# Antibody substitutions against a DUF924-domain-containing protein

The target is a DUF924-domain-containing protein from Penicillium subrubescens.

Target sequence: MAPKTYKDVLDFWFGAKSSRDYLRPKPFWYGSPADDKYVRKHLSECYEAARDGTLDHWRVRGKGEGALTLILLLDQVPRNIFRDTPEAYATDSKAVSVSRYAIERDSL

Starting antibody Fv, numbered sequentially along each chain: VH: QVQLQQSGPEDVKPGASVKISCKASGYSLAGTIVFWNWVKQSPGKGLEWLAHILSDGGTYYNPSLKSRATLTVDKSSSTVYLELRSLTSEDSSVYYCARVEYDIPDIPKVYWGQGTTVTVSS VL: DIVMTQTPSSLPVSLGDQASISCRSSQSLVDDSGDNWLEWYLQKPGQSPKLLIYKASDRYSGVPDRFSGSGSGTDFTLKISRVEAEDLGIYYCFQNEEPPLTFGAGTKLELK

Modelled complex:
Amino acid sequence: MAPKTYKDVLDFWFGAKSSRDYLRPKPFWYGSPADDKYVRKHLSECYEAARDGTLDHWRVRGKGEGALTLILLLDQVPRNIFRDTPEAYATDSKAVSVSRYAIERDSL
Amino acid sequence: QVQLQQSGPEDVKPGASVKISCKASGYSLAGTIVFWNWVKQSPGKGLEWLAHILSDGGTYYNPSLKSRATLTVDKSSSTVYLELRSLTSEDSSVYYCARVEYDIPDIPKVYWGQGTTVTVSS
Amino acid sequence: DIVMTQTPSSLPVSLGDQASISCRSSQSLVDDSGDNWLEWYLQKPGQSPKLLIYKASDRYSGVPDRFSGSGSGTDFTLKISRVEAEDLGIYYCFQNEEPPLTFGAGTKLELK
Repeated sequence: MAPKTYKDVLDFWFGAKSSRDYLRPKPFWYGSPADDKYVRKHLSECYEAARDGTLDHWRVRGKGEGALTLILLLDQVPRNIFRDTPEAYATDSKAVSVSRYAIERDSL
Repeated sequence: QVQLQQSGPEDVKPGASVKISCKASGYSLAGTIVFWNWVKQSPGKGLEWLAHILSDGGTYYNPSLKSRATLTVDKSSSTVYLELRSLTSEDSSVYYCARVEYDIPDIPKVYWGQGTTVTVSS
Repeated sequence: DIVMTQTPSSLPVSLGDQASISCRSSQSLVDDSGDNWLEWYLQKPGQSPKLLIYKASDRYSGVPDRFSGSGSGTDFTLKISRVEAEDLGIYYCFQNEEPPLTFGAGTKLELK
């Protein structure tokens, strides 16, 4: 089942907080062709939602977890899904924008 | 501390376009995440959320607008614009802007404009 | 789209009565943190809507404590413990969980 919430995406990418594997490196982070197919299978719908603005409210959800998830979806995930194509970078400016607001908010 | 002032009433013909402004005055903390929302109210139909725009230009439009709307933001003047095109009598309504600020995540500060009446008649 | 169903559509009251308004969503409004992304608004005649309750149960700044929100998931209630003349108007529930954001059809609180 594809991840549907920002915690589902974080659990997929970093491992569940209750898991032995929490924050340990995951094989798909290193970008083999099989790993990219795995990421594409599970996160393409979430990526498209983030790209298209459907998830913009996540910027203010979960005490920063929603914003972290958006950055992940807009920056890292397309590099796995669209490796070696221009689409891998198509949402970089949106990812920067999400990161900039998070930094400005935290500096208060 | 923030007040919103919308542009005045519009009387237009079917097929025309209208551009409504919403200007914020007052003080807002640096780094505040701001959602500018537009809400339509037709007589007898209640409230309908139309779209939002964030200060960095990110947008989402209700599909009910059928791609007839464009939101823009002028950050330097703290003004948001709603352009509606190809108007019909069904677009005759009051249009509100609502600014939602998040100094603290999850905790909104909400400000509403006074509304702008648009009348589409032949 | 998440459909918001309010009941009743009209609620006649006498001043001093308790009032209760129901809102049901077609999908759960609970996020991963356990927060319910439901808001209550009041619109008085000739005025813009005003936020009363956010996150289902949190009173917005300046809202009297006679207003209380409750519920979780798909079923939500707004209660007014003692209706005052200034409380008359149309109440809307609103979901802020998933775009397009949606309002209920409204409940008109009016004198008998």

Every structure and binding outcome described here is computed rather than measured.

## VH S55D and VL E97Y

VH S55 in CDR-H2 grazes target Y101, while VL E97 in CDR-L3 makes a salt bridge to target R61 and a backbone hydrogen bond to H57. What happens when they become aspartate and tyrosine?

The variant is predicted to bind far better and becomes the incumbent, the design on which further substitutions are made. VH D55 still only grazes the target, and VL Y97 trades the salt bridge for a backbone hydrogen bond to target R61. These contacts do not explain so large a gain.

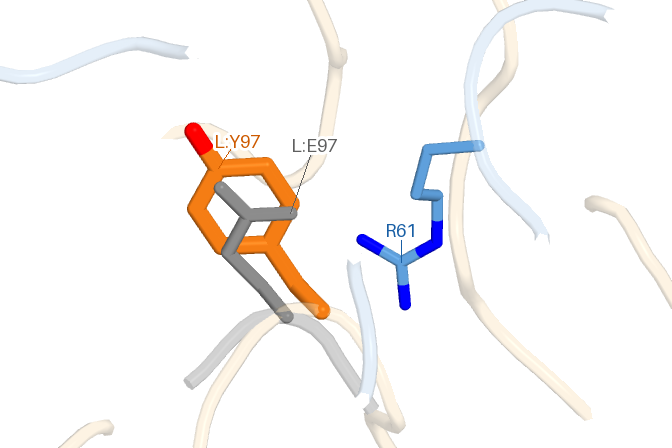
VL E97Y beside target R61, with the old side chain gray, the new one orange and the target blue. Here and below, any dashes link polar atoms that lie close in one sampled model; a bond that most other predictions lack is treated as absent in the text.

## VH D106M and VL D31N

VH D106 in CDR-H3 forms a salt bridge with target K63, and VL D31 in CDR-L1 brushes target Y6 and R61. Can neutral methionine and asparagine replace them?

Together they rank far worse, and no reliable binding pose emerges. Losing negative charge near basic target residues may matter, but either substitution could be responsible.

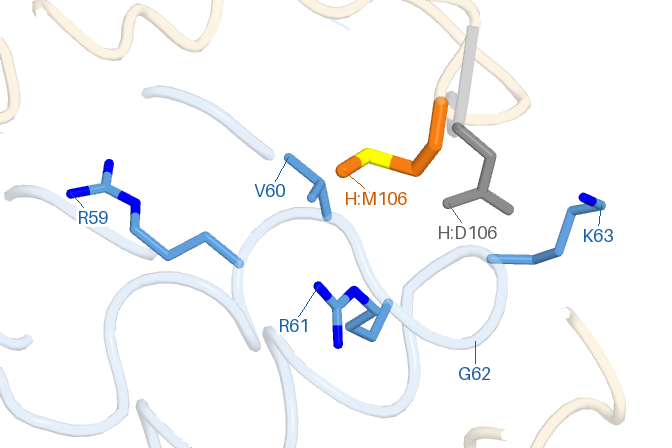
VH D106M laid onto the incumbent's pose, near target R59, V60, R61 and K63.

## VH D55P and VL Y97N

VH D55 lies at the edge of target Y101, and the backbone of VL Y97 hydrogen-bonds to target H57 and R61. How do proline and asparagine fare here?

This pair comes out behind in the prediction. VL N97 keeps both bonds, while VH P55 has no lasting target contact. Proline may strain CDR-H2, or the tyrosine ring may have supported CDR-L3.

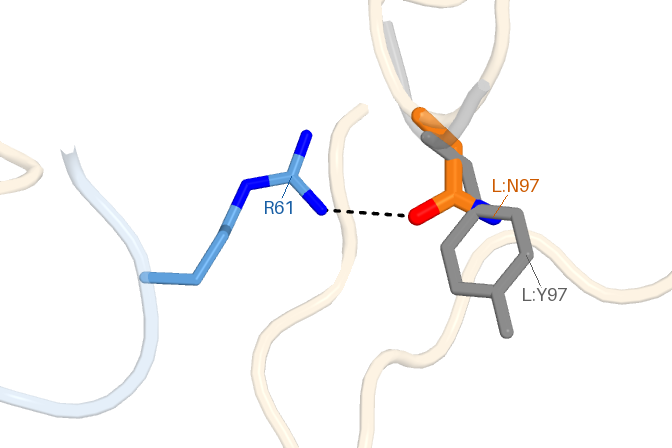
VL Y97N beside target R61.

## VH L54F and VL D35Y

VH L54 in CDR-H2 rests against target D56 and R59, whereas VL D35 in CDR-L1 has no consistent partner. What do aromatic rings at both positions do?

They are predicted to be severely damaging, leaving the complex without a dependable pose. Phenylalanine may be too bulky for the leucine's space, though the tyrosine could also contribute.

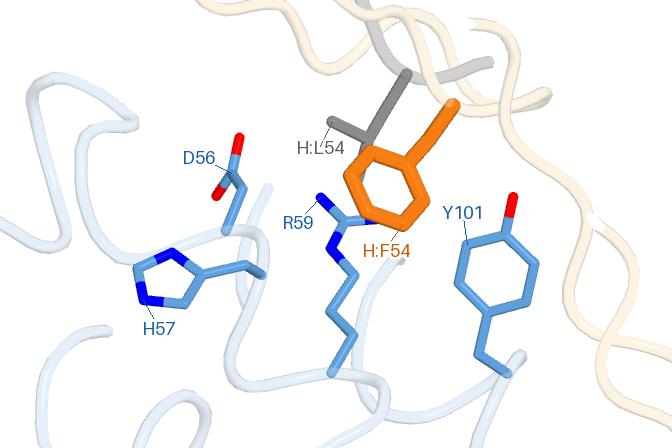
VH L54F among target D56, H57, R59 and Y101.

## VH D106L and VH V110I

What if VH D106, the partner of target K63, becomes leucine, and VH V110, a CDR-H3 residue without regular target contact, becomes isoleucine?

The pair is predicted to be tolerated, ranking about level, so the incumbent stays. VH L106 lies against target V60 and Y101, and VH I104 reaches target R105 and L108. New packing may offset the lost salt bridge, which appears dispensable.

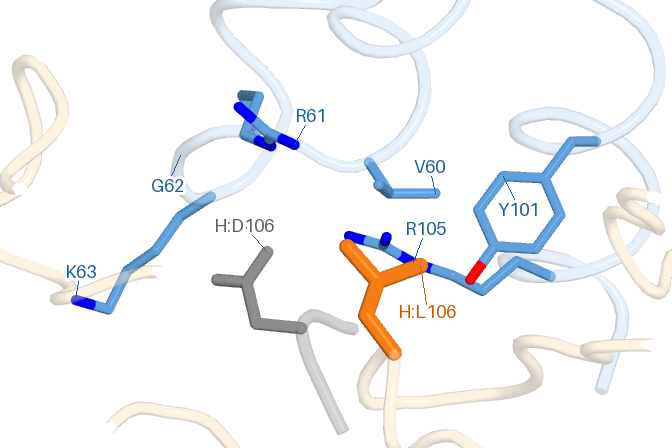
VH D106L near target V60, K63, Y101 and R105.

## VH Y102L

VH Y102 in CDR-H3 sits against target V60. Can leucine do the same job?

Predicted binding is far weaker, and the antibody cannot be placed with confidence. This lone substitution suggests that hydrophobicity is not enough: the tyrosine may be needed to cover the valine or shape the loop.

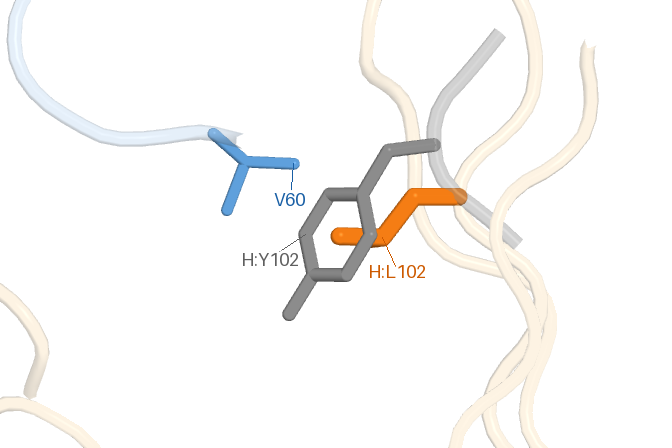
VH Y102L beside target V60.

## VH P105D

VH P105 in CDR-H3 leans on target R105. What follows when aspartate takes its place?

The substitution is predicted to be advantageous and joins the incumbent. VH D105 only skims target K63 and R105, but VH F35 and D106 gain packing against target V60. VH D106 also exchanges its salt bridge with target K63 for a hydrogen bond to that residue's backbone. A more flexible, more acidic loop may settle better on this basic surface.

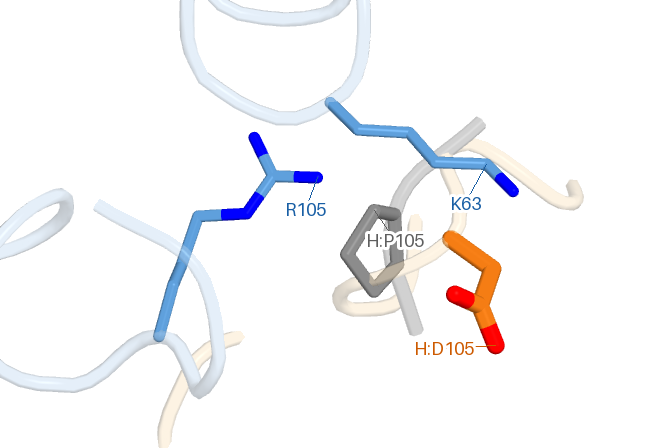
VH P105D near target K63 and R105.

## VH L54F and VL D32N

VH L54 contacts target D56 and R59. VL D32 in CDR-L1 nestles against target T5, Y6 and K7, hydrogen-bonding to T5 and K7. How does phenylalanine at the first combine with asparagine at the second?

The variant ranks far worse, with no trustworthy pose. Both variants containing VH L54F fare badly, which casts suspicion on it, but neither isolates it, and VL D32 has considerable contacts to lose.

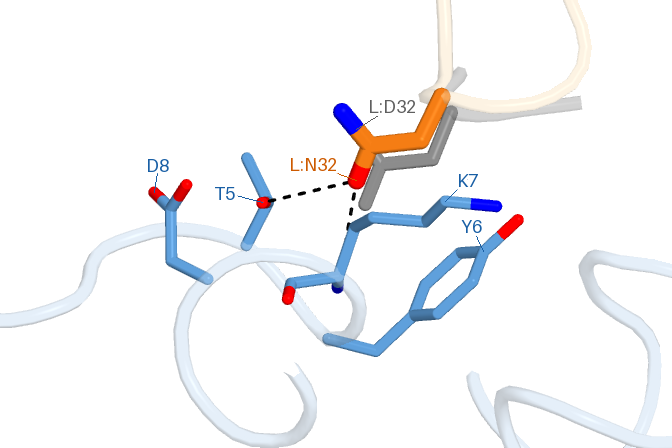
VL D32N beside target T5, Y6, K7 and D8.

## VH F35Q

VH F35 in CDR-H1 covers target D56, H57 and V60. Would glutamine suit this partly polar patch?

It is predicted to bind far worse. VH Q35 holds no stable contact with the target, suggesting that the broad ring supplies packing a flexible amide cannot.

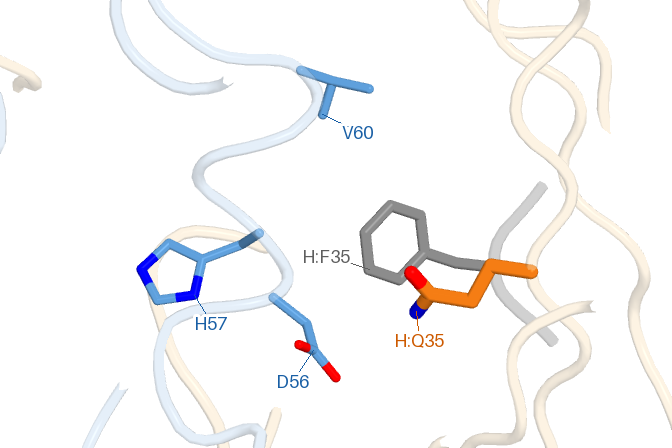
VH F35Q facing target D56, H57 and V60.

## VH G31K and VL V30L

The backbone of VH G31 in CDR-H1 hydrogen-bonds to target Y101, while VL V30 in CDR-L1 makes no persistent contact. What comes of the longer lysine and leucine?

The ranking is essentially unchanged, and neither is kept. VH K31 now touches target R105 and L108 instead, perhaps an even exchange for the backbone bond.

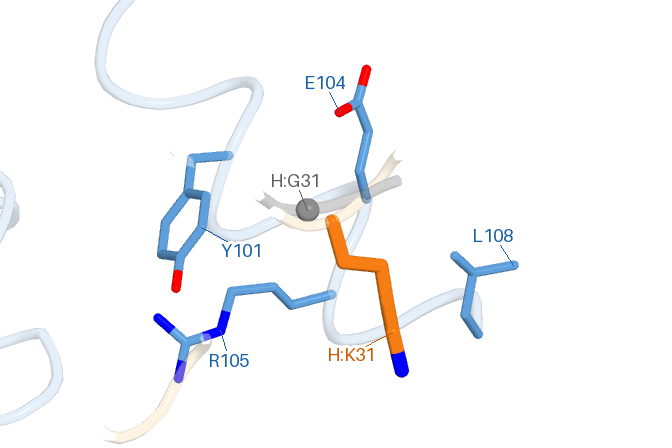
VH G31K near target Y101, E104, R105 and L108.

## VH I33L

VH I33 in CDR-H1 fits against target R59, V60 and Y101. Does its isomer leucine behave differently?

Leucine ranks worse. It touches the same residues, but VH F35 loses target V60 and VH D106 loses its bond to the target K63 backbone. Although VL W37 gains contact with target V60, the shifted branch seems to unsettle neighboring interactions.

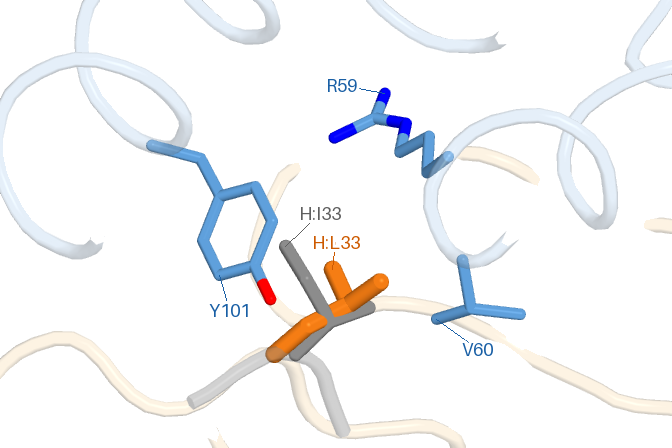
VH I33L against target R59, V60 and Y101.

## VH I33V

What if VH I33 instead presents the smaller valine to target R59, V60 and Y101?

Valine is predicted to be tolerated, roughly matching the incumbent without replacing it. It keeps target R59 and V60 and swaps Y101 for R105. Valine and isoleucine both branch at the beta carbon, unlike leucine, so that shape may be what matters.

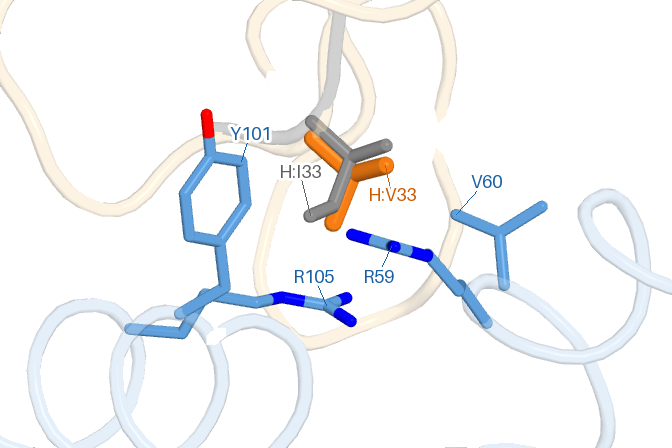
VH I33V near target R59, V60, Y101 and R105.

## VH G58S and VL P99N

VH G58 in CDR-H2 hardly reaches target D56, and VL P99 in CDR-L3 rests on target H57. What is the effect of serine and asparagine here?

The variant comes out ahead in the prediction and is the new incumbent. VH S58 hydrogen-bonds to target R59, and VL N99 bonds to the backbones of target G53 and T54. VH H52 gains a hydrogen bond to target D56, while VH L54 loses contact with that aspartate. The added bonds plausibly outweigh the losses, though neither substitution can be credited alone.

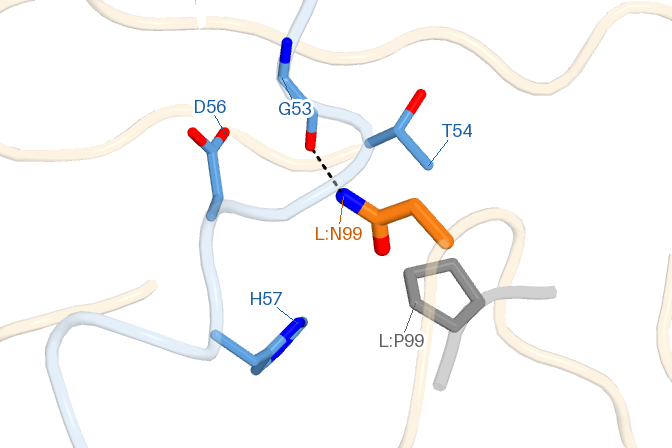
VL P99N beside target G53, T54, D56 and H57.

## VH H52R and VH D103E

VH H52 in CDR-H2 both touches and hydrogen-bonds to target D56, and the backbone of VH D103 in CDR-H3 bonds to target R105. How do arginine and glutamate compare?

They are predicted to bind more weakly. VH R52 forms a salt bridge with target D56, and VH E103 keeps the backbone bond. However, VH S58 switches from target R59 to D56, and VH D106 loses its contacts with target V60 and K63. The new salt bridge may not repay that rearrangement.

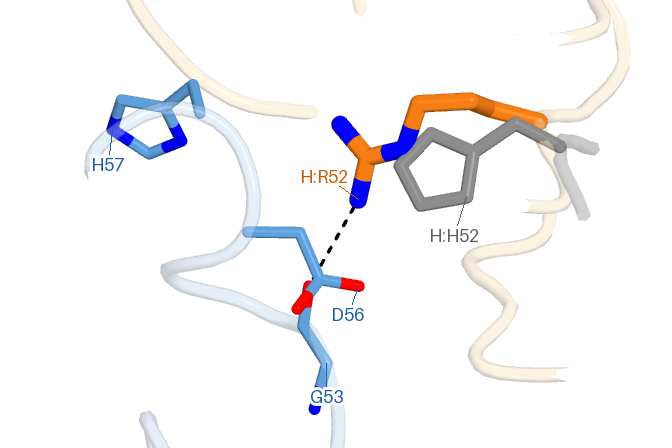
VH H52R near target G53, D56 and H57.

## VH G31T and VL N99E

VH G31 now lightly touches target R105 and L108, while VL N99 holds the backbones of target G53 and T54. What do threonine and glutamate bring?

The pair is predicted to be damaging. VH T31 finds no steady partner. VL E99 hydrogen-bonds to target H57 but gives up both backbone bonds and lies close to target D56, where like charges probably repel.

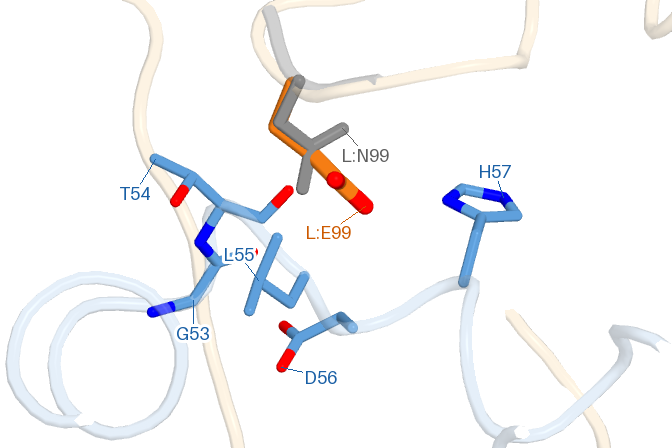
VL N99E beside target G53, T54, D56 and H57.

## The resulting design and the target's preferences

The best design overall carries VH S55D, G58S and P105D with VL E97Y and P99N. It ranks far better than the start, and its interface is predicted with moderate confidence.

Final sequence: VH: QVQLQQSGPEDVKPGASVKISCKASGYSLAGTIVFWNWVKQSPGKGLEWLAHILDDGSTYYNPSLKSRATLTVDKSSSTVYLELRSLTSEDSSVYYCARVEYDIDDIPKVYWGQGTTVTVSS VL: DIVMTQTPSSLPVSLGDQASISCRSSQSLVDDSGDNWLEWYLQKPGQSPKLLIYKASDRYSGVPDRFSGSGSGTDFTLKISRVEAEDLGIYYCFQNYENPLTFGAGTKLELK

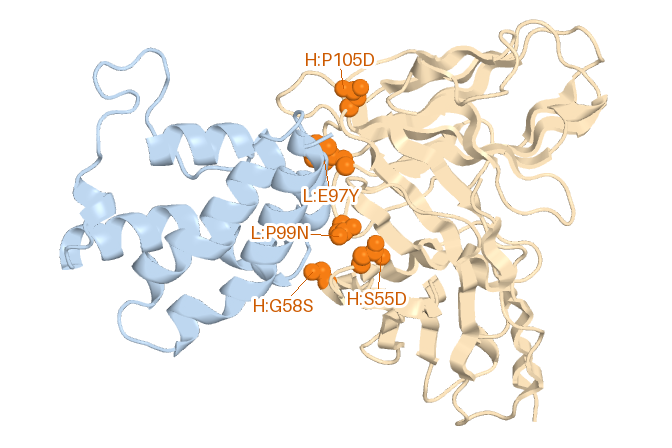
The final complex, with the target pale blue, the antibody pale orange and side chains that differ from the start as orange spheres.

The predictions favor close packing around target V60, supplied by aromatic VH F35 and Y102 and a beta-branched residue at VH 33. Beside this patch, they favor compact hydrogen-bonding side chains: VH H52 for target D56, VH S58 for target R59, and VL N99 for the target backbone at G53 and T54. Near target K63 and R105, aspartate is preferred to proline at VH 105. VH D55 and VL Y97 are favored as a pair, for unclear reasons.

The modelled interface also includes a salt bridge from VH D56 to target R59 and hydrogen bonds from VL D32 to target T5, Y6 and K7, though no variant tests either residue alone.

The predictions disfavor leucine at VH 33 or 102 and glutamine at VH 35. Less certainly, because the evidence comes from paired substitutions, they argue against extra bulk at VH 52 or 54 and against negative charge at VL 99, next to target D56.